The target was a PAS domain-containing protein from Cytophagales, possibly represented by a single domain.

Target sequence: MQEYAISLPREDVRLLEALAMEKGWRHSWNFEEKIFRQKKTILVTDTNQQIVFASNSLYEMAGYFPTEVLGKTPHLFQGPETSTEVKAHIRNAIVQQQPFTGTLTNYKKNKSLYNCSIEGFPVFNKKGELMNYIAFETALP

Starting minibinder sequence: DPRARRLRELSDELLRLIEAGDKRGATRTLREVLDLAQRIADEYDHSDPEIAAAYRGIRAAYRYILAGLSLSDVPDDAAQ

In silico complex, binder last:
């Protein structure tokens, strides 16, 4: 099973690279750096905020398998303890197609809390059209 | 080991085909990726559900890419 454990994070990188190419993303991140060195969990949404990709580390971070979150919005991670002000900040950045950074109190699948450091970016194609939004996330101690 | 290695090989080939603009080749290769990911997931359903779920997630994400390609070739719901 060692081969499969090594393969999953590498497959996340290949998926993101294929997605970036197929959508014609103008900007590409170093996904290998993000996943292997920086240990980021990566989420990608479409223009309706529906999740279209979640890296495999989401299970370790939040208790959800990627298939459980695909098609849903990131609102599924929020709850009563999630700051209304931080949520509004993120929503405004998304509406204005701006990047954001911040810390959000999220809920795992089992409803326990975790603090999540999020760096979010709108992603445009080479024609300047918004295609996706990408988030690089880390659970804080 | 052999199926994880094969999946990596297919994924590398898929990237080359997308970069080259070969939509038919990319669609064909992507169907192989989807099938192989499903077979890996099925193998692990009872022995390691976390691995099975991970490969189903990989498959679902590749289906999103296929939808972008299949405007010209293959309905994604029929392939599954």
């Amino acid at each position: 099973m060692q081969e499969y454990a090594i393969s999953l994070p590498r497959e996340d990188v290949r998926l993101l690279e294929a997605l970036a190419m197929e959508k014609g993303w103008r900007h590409s991140w170093n996904f290998e750096e993000k996943i292997f060195r920086q240990k980021k969990t990566i989420l990608v949404t479409d223009t309706n905020q529906q999740i279209v990709f979640a890296s495999n580390s989401l299970y370790e971070m939040a208790g959800y398998f990627p298939t459980e979150v695909l098609g849903k919005t990131p609102h599924l991670f929020q709850g009563p303890e999630t700051s209304t002000e931080v949520k509004a900040h993120i929503r405004n950045a998304i509406v204005q197609q701006q990047p954001f950074t911040g810390t959000l109190t999220n809920y795992k699948k089992n409803k326990s809390l975790y603090n999540c450091s999020i760096e979010g970016f709108p992603v445009f194609n080479k024609k300047g059209e918004l295609m996706n939004y990408i988030a690089f996330e880390t659970a804080l101690p | 080991d052999p199926r994880a290695r094969r999946l990596r090989e297919l994924s590398d080939e898929l990237l080359r085909l997308i970069e080259a603009g070969d939509k038919r080749g990319a669609t064909r290769t992507l169907r192989e990726v989807l099938d192989l990911a499903q077979r890996i997931a099925d193998e692990y359903d009872h022995s390691d559900p976390e691995i099975a779920a991970a490969y189903r997630g990989i498959r679902a994400a590749y289906r999103y890419i296929l939808a972008g390609l299949s405007l010209s070739d293959v309905p994604d719901d029929a392939a599954q």

All structures and binding effects described here came from computation rather than measurement.

## Round 1

Ile18Lys was predicted to leave the binder holding the target far less tightly than the template, meaning the best design so far. Ile18, in binder helix 1, had packed against target Met21 and Glu22, whereas the variant could not be placed confidently. The site probably preferred a nonpolar side chain, despite the nearby acid.

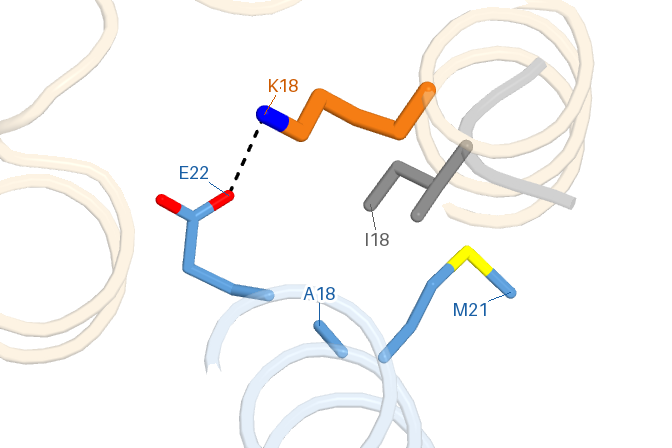
Ile18Lys beside target Ala18, Met21 and Glu22, with the old side chain gray, the new one orange and target residues blue. The close-ups each come from a single predicted structure, whose polar contacts are dashed; a bond that most other predictions lack is treated as absent in the text.

## Round 2

The Ser11Tyr + Glu50Thr mutant was expected to bind far less avidly than the template. In helix 1, Ser11 had hydrogen-bonded to target Glu11, and in helix 3, Glu50 had contacted target Tyr59 and Phe65. The binder shifted pose, placing Tyr11 against target Pro99, Pro122 and Phe124 and leaving Thr50 without a lasting partner.

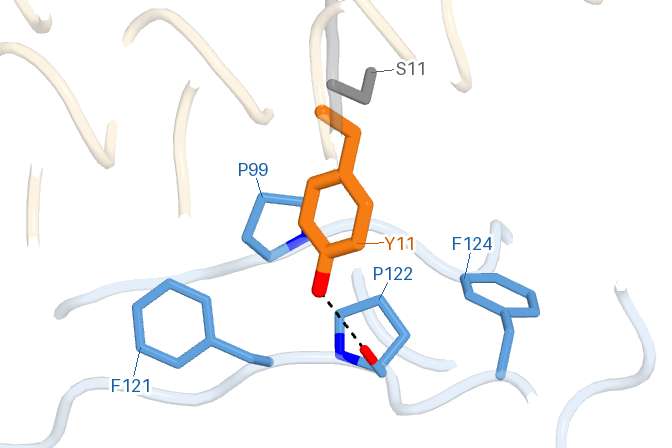
Ser11Tyr near target Pro99, Pro122 and Phe124, with the old binder superposed on the new pose.

## Round 3

The computed verdict on Tyr64Val was weaker binding. Tyr64, in helix 3, had packed against target Leu19, Lys23 and Val52 and hydrogen-bonded to Asn132. Valine only grazed Val52, suggesting that the position needed a longer reach.

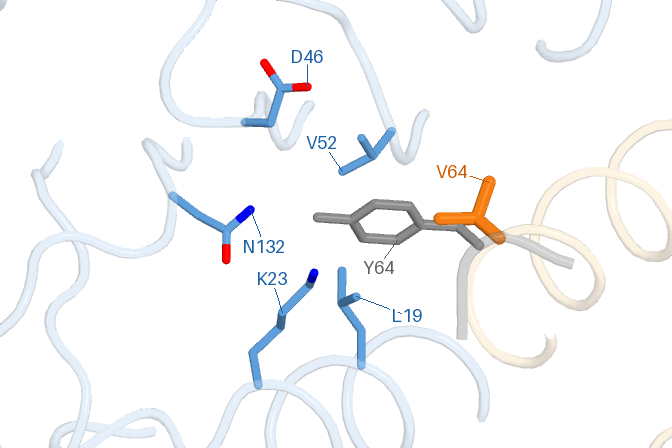
Tyr64Val among target Leu19, Lys23, Val52 and Asn132.

## Round 4

With Asp12Arg + Tyr44Asp + Tyr64Phe swapped in, predicted binding became much weaker, and no reliable pose emerged. Arginine reversed the helix 1 charge paired with target Arg14, aspartate removed the helix 2 ring lying on target Met1 and Tyr4, and phenylalanine lacked the hydroxyl for target Asn132. Any could have contributed.

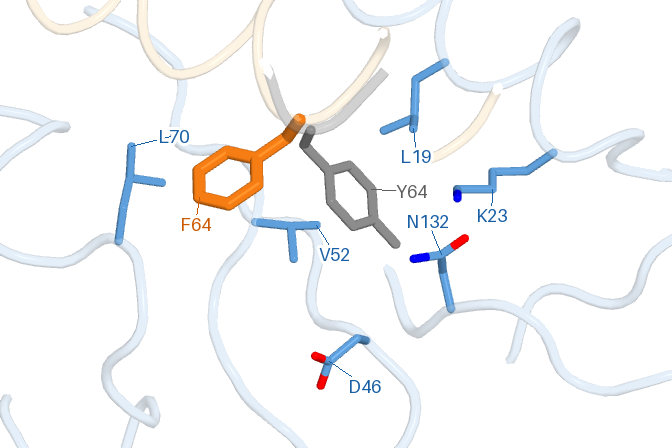
Tyr64Phe, superposed on the earlier pose, near target Leu19, Lys23, Val52 and Asn132.

## Round 5

Tyr44Phe + Glu50Pro probably tightened binding, according to the model. Phe44 retained target Tyr4 but lost Met1, while Pro50 retained target Phe65 but lost Tyr59. Elsewhere, binder Ile51 gained packing on target Ala5, and binder Tyr55 a hydrogen bond to the target's Tyr4 backbone. The less polar pair may have seated this end better, and both changes entered the template.

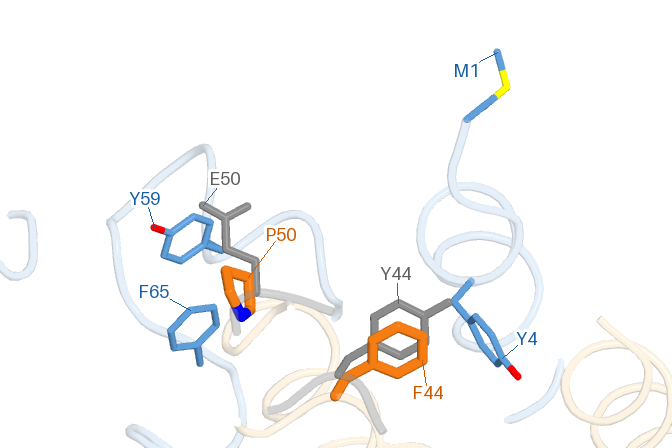
Tyr44Phe + Glu50Pro with target Met1, Tyr4, Tyr59 and Phe65.

## Round 6

The Leu69Val mutant was predicted to bind much less avidly. Leu69, in helix 3, had met target Glu22 through packing and a backbone hydrogen bond. Valine made no stable contact, and binder Ile18 and Tyr64 also lost packing. Its shorter, beta-branched side chain may have loosened this edge.

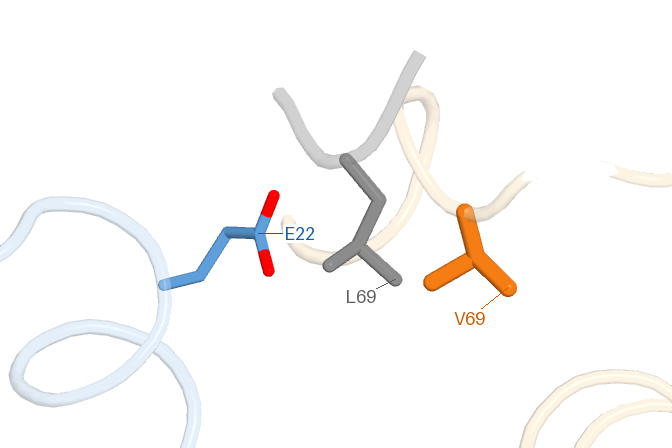
Leu69Val beside target Glu22.

## Round 7

For Arg8Ala + Glu19Arg, both in helix 1, computed binding held steady, and the template stood. Arg8 had packed against the like-charged target Arg14, which alanine merely brushed, so lost packing may have offset relieved repulsion. Position 19 touched target Met21 with either charge.

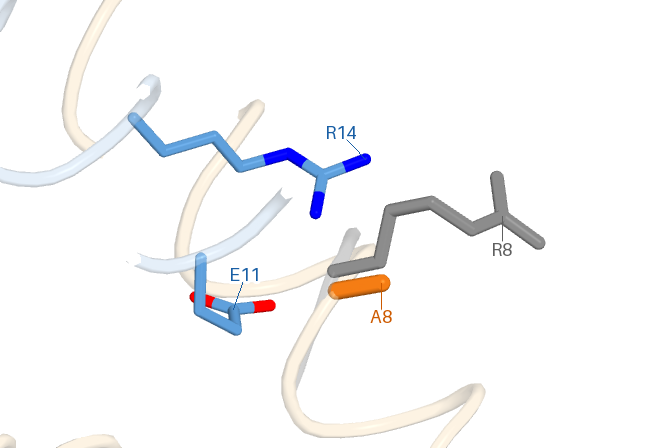
Arg8Ala near target Glu11 and Arg14.

## Round 8

Introducing Arg8Glu gave a binder expected to match the template, which was retained. Glu8 formed a salt bridge with target Arg10 and still packed on Arg14, but binder contacts with target Glu3, Tyr4 and Ala5 were lost. Better charge pairing brought no evident net gain.

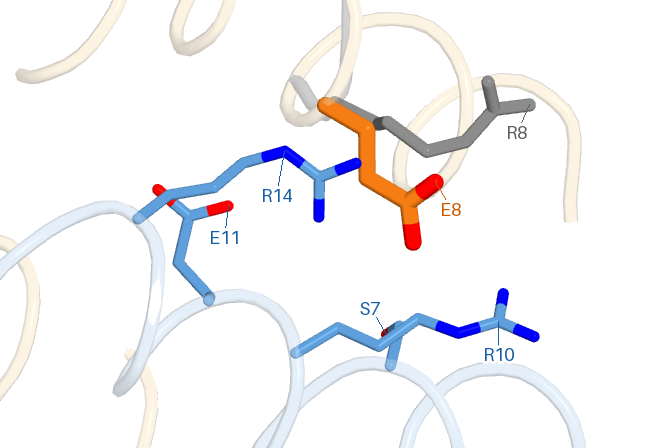
Arg8Glu near target Arg10, Glu11 and Arg14.

## Round 9

Ile51Asn + Tyr55Met + Ala61Val, all in helix 3, left predicted binding far looser. Asn51 gave up isoleucine's packing on target Tyr4 and Ala5, and Met55 exchanged target Tyr4 and Leu8 for Ile6. Val61 added target Phe53 to Leu15, but the losses around target Tyr4 plausibly outweighed this.

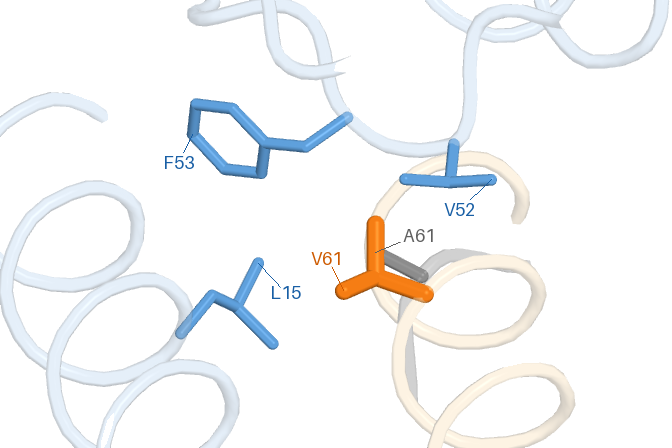
Ala61Val near target Leu15, Val52 and Phe53.

## Round 10

The Arg8Ala single mutant was expected to bind about as well as the template and was not adopted. Alanine again gave up close packing for glancing contact with target Glu11 and Arg14. The similar behavior of arginine, glutamate and alanine marked position 8 as permissive.

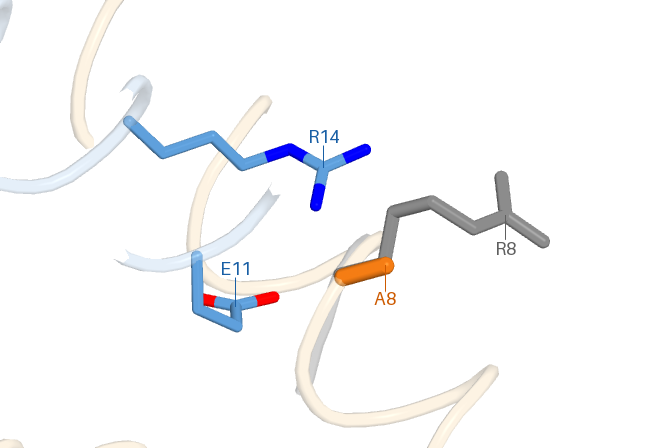
Arg8Ala beside target Glu11 and Arg14.

## Round 11

The modelled verdict on Tyr55Lys + Tyr64Trp was sharply worsened binding, without a credible pose. Lysine replaced the ring against target Tyr4 and Leu8 with a charge, while tryptophan enlarged the ring beside target Leu19, Lys23 and Val52. The two effects could not be separated.

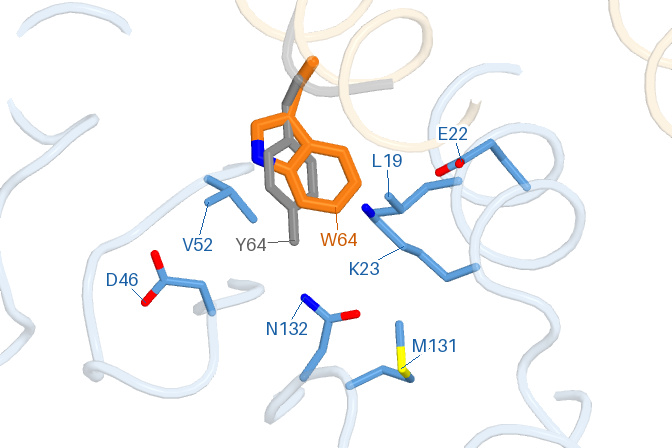
Tyr64Trp, superposed on the earlier pose, near target Leu19, Lys23, Val52 and Asn132.

## Round 12

Swapping in Asp1Glu + Ser11Ala + Asp12Tyr produced a much weaker predicted binder with no dependable pose. Asp1, in the N-terminal loop, had hydrogen-bonded to target Glu3 and Tyr4, and Ser11 had packed on target Arg14. As in round 4, the Asp12 salt bridge to that arginine was removed, a possible shared cause.

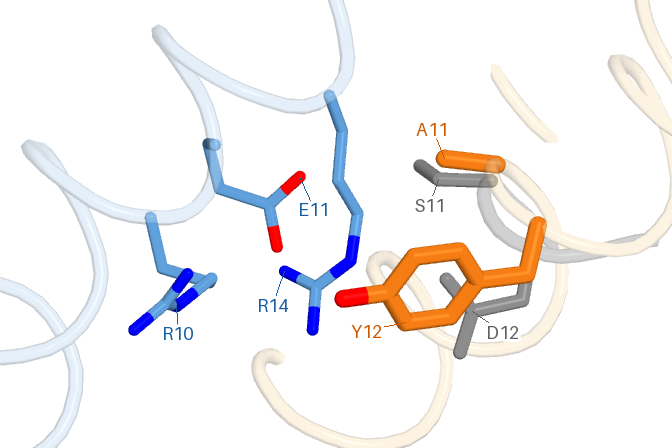
Ser11Ala + Asp12Tyr, superposed on the earlier pose, near target Arg10, Glu11 and Arg14.

## Round 13

Ile51Ala + Ile58Arg probably loosened binding, by the computed account. Ala51 lost target Tyr4 and Ala5. In helix 3, Arg58 kept isoleucine's contacts with target Glu11 and Leu15 and added salt bridges to target Glu11 and Asp12. These may not have repaid the lost packing or the cost of partly burying a charge.

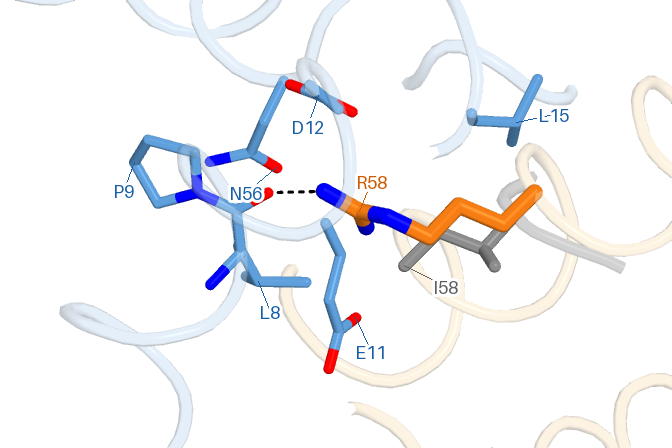
Ile58Arg among target Leu8, Glu11, Asp12 and Leu15.

## Round 14

The Pro50Thr mutant was predicted to bind much like the template, which kept proline. Both residues packed on target Phe65, so the proline ring appeared dispensable. This also pointed to Ser11Tyr as the likelier disruption in round 2.

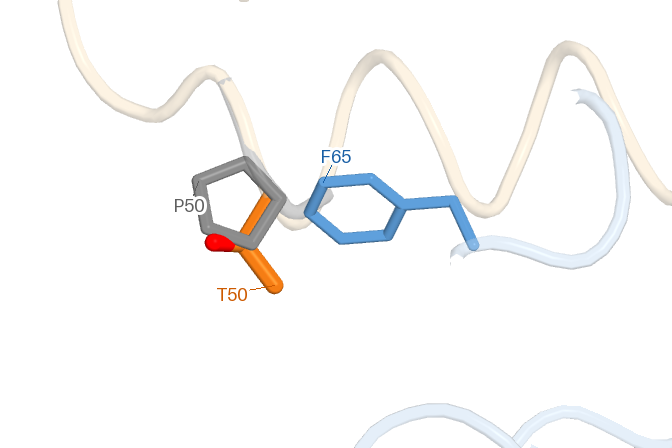
Pro50Thr beside target Phe65.

## Round 15

For Ala54Lys, computed binding worsened. Ala54, in helix 3, had touched target Leu8 alone, whereas lysine also reached target Asn56, Tyr59 and Phe65 and formed a salt bridge with Glu60. However, binder Ile51 lost target Tyr4, suggesting that the larger residue disturbed neighboring packing.

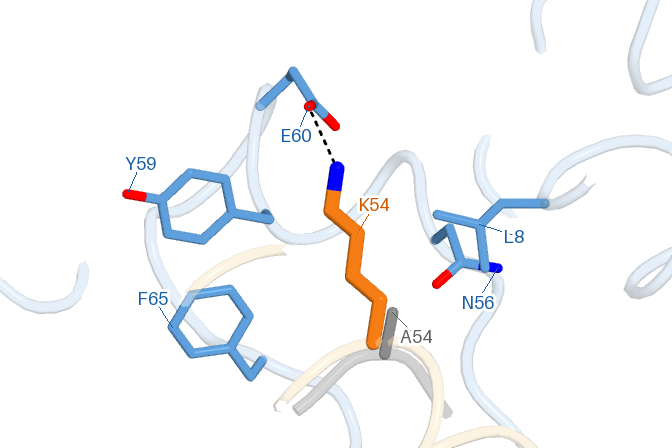
Ala54Lys among target Leu8, Asn56, Tyr59, Glu60 and Phe65.

## Round 16

Substituting Ile18Leu yielded a stronger predicted binder, which became the template. Leu18 kept target Met21 and exchanged Glu22 for target Ala18, while binder Leu15 gained target Arg14 and Met21. Leucine stayed nonpolar, unlike the lysine of round 1, and its branching probably fitted this surface better than isoleucine's.

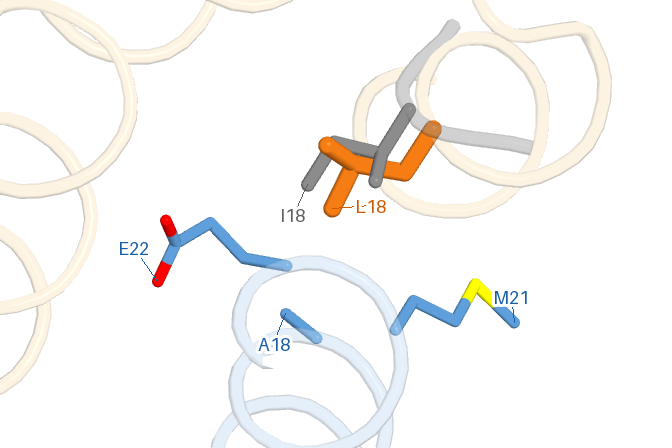
Ile18Leu beside target Ala18, Met21 and Glu22.

## Round 17

Leu18Val + Ser47Lys + Ala61Pro was predicted to leave binding much less tight. Val18 traded target Ala18 for Glu22, and position 47, in helix 2, still only skimmed target Met1. Pro61 added target Phe53 and Leu70 to Leu15, but a mid-helix proline removes a backbone hydrogen bond and may have strained helix 3.

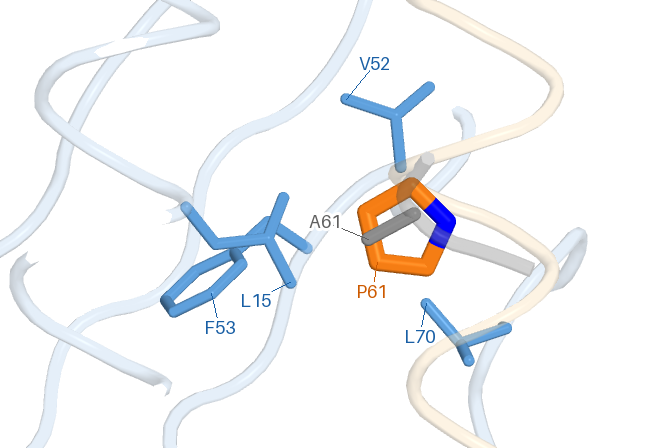
Ala61Pro near target Leu15, Phe53 and Leu70.

## Round 18

The Leu15His + Ile65Leu mutant was expected to bind less avidly. In helix 1, His15 kept target Arg14, Glu17, Ala18 and Met21 and added a hydrogen bond to the Arg14 backbone. In helix 3, Leu65 kept target Ala18, Leu19 and Glu22. Although binder Ser11 lost its hydrogen bond to target Glu11, the contacts did not clearly explain the decline.

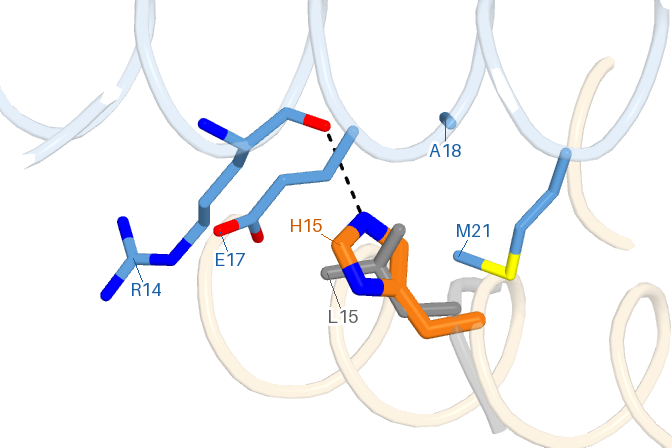
Leu15His near target Arg14, Glu17, Ala18 and Met21.

## Round 19

The computed verdict on Arg8Ala + Ile58Val + Ala61Ile was improved binding, and all three were adopted. Ala8 gave up a salt bridge to target Glu3 and close contact with Arg14, while Val58 kept target Glu11 and Leu15. Ile61 extended from target Leu15 to Phe53 and Leu70. Fuller nonpolar packing was a plausible cause, though unproven, since valine and proline had also extended this contact in poorer combinations.

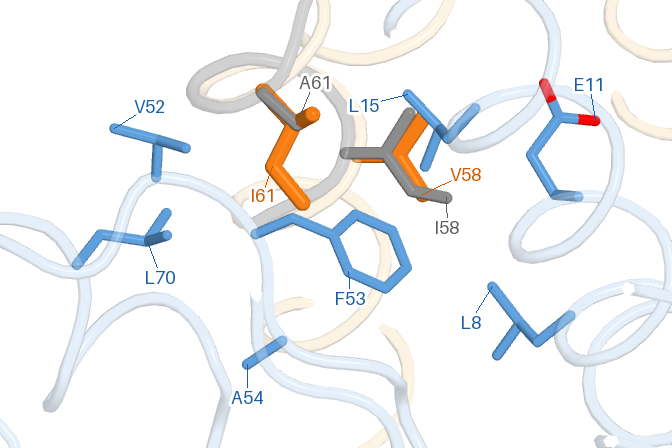
Ile58Val + Ala61Ile near target Glu11, Leu15, Phe53 and Leu70.

## Final design and target preferences

The best design carried Arg8Ala + Ile18Leu + Tyr44Phe + Glu50Pro + Ile58Val + Ala61Ile. It had a confidently modelled interface and was predicted to bind far better than the starting design.

Final sequence: DPRARRLAELSDELLRLLEAGDKRGATRTLREVLDLAQRIADEFDHSDPPIAAAYRGVRAIYRYILAGLSLSDVPDDAAQ

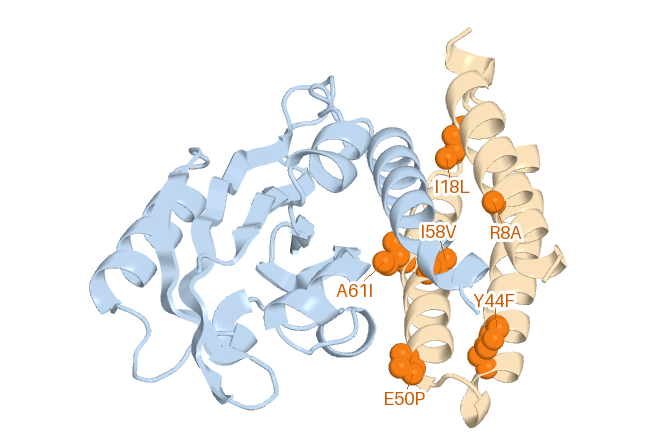
The final complex, with the target pale blue, the binder pale orange and side chains differing from the start as orange spheres.

Overall, the predictions favored nonpolar packing along the target's N-terminal helices. Binder Phe44, Ile51 and Tyr55 surrounded target Tyr4, with a small Ala54 against target Leu8. Aliphatic residues at binder positions 58 and 61 covered target Leu15, the latter reaching Phe53 and Leu70. Leucines at binder positions 15 and 18 suited target Ala18 and Met21, while binder Tyr64 and Leu69 supplied reach toward target Leu19, Glu22 and Lys23. A small polar residue at binder position 11 and an acid at 12 complemented target Glu11 and Arg14, although this rested on combined changes.

Binder positions 8 and 19 tolerated either charge, and position 50 accepted proline or threonine. The predictions disfavored lysine at 18 or 54 and shortening to valine at 64 or 69, and less certainly bulk at 11 or proline at 61. Added salt bridges did not improve predicted binding where existing packing was lost.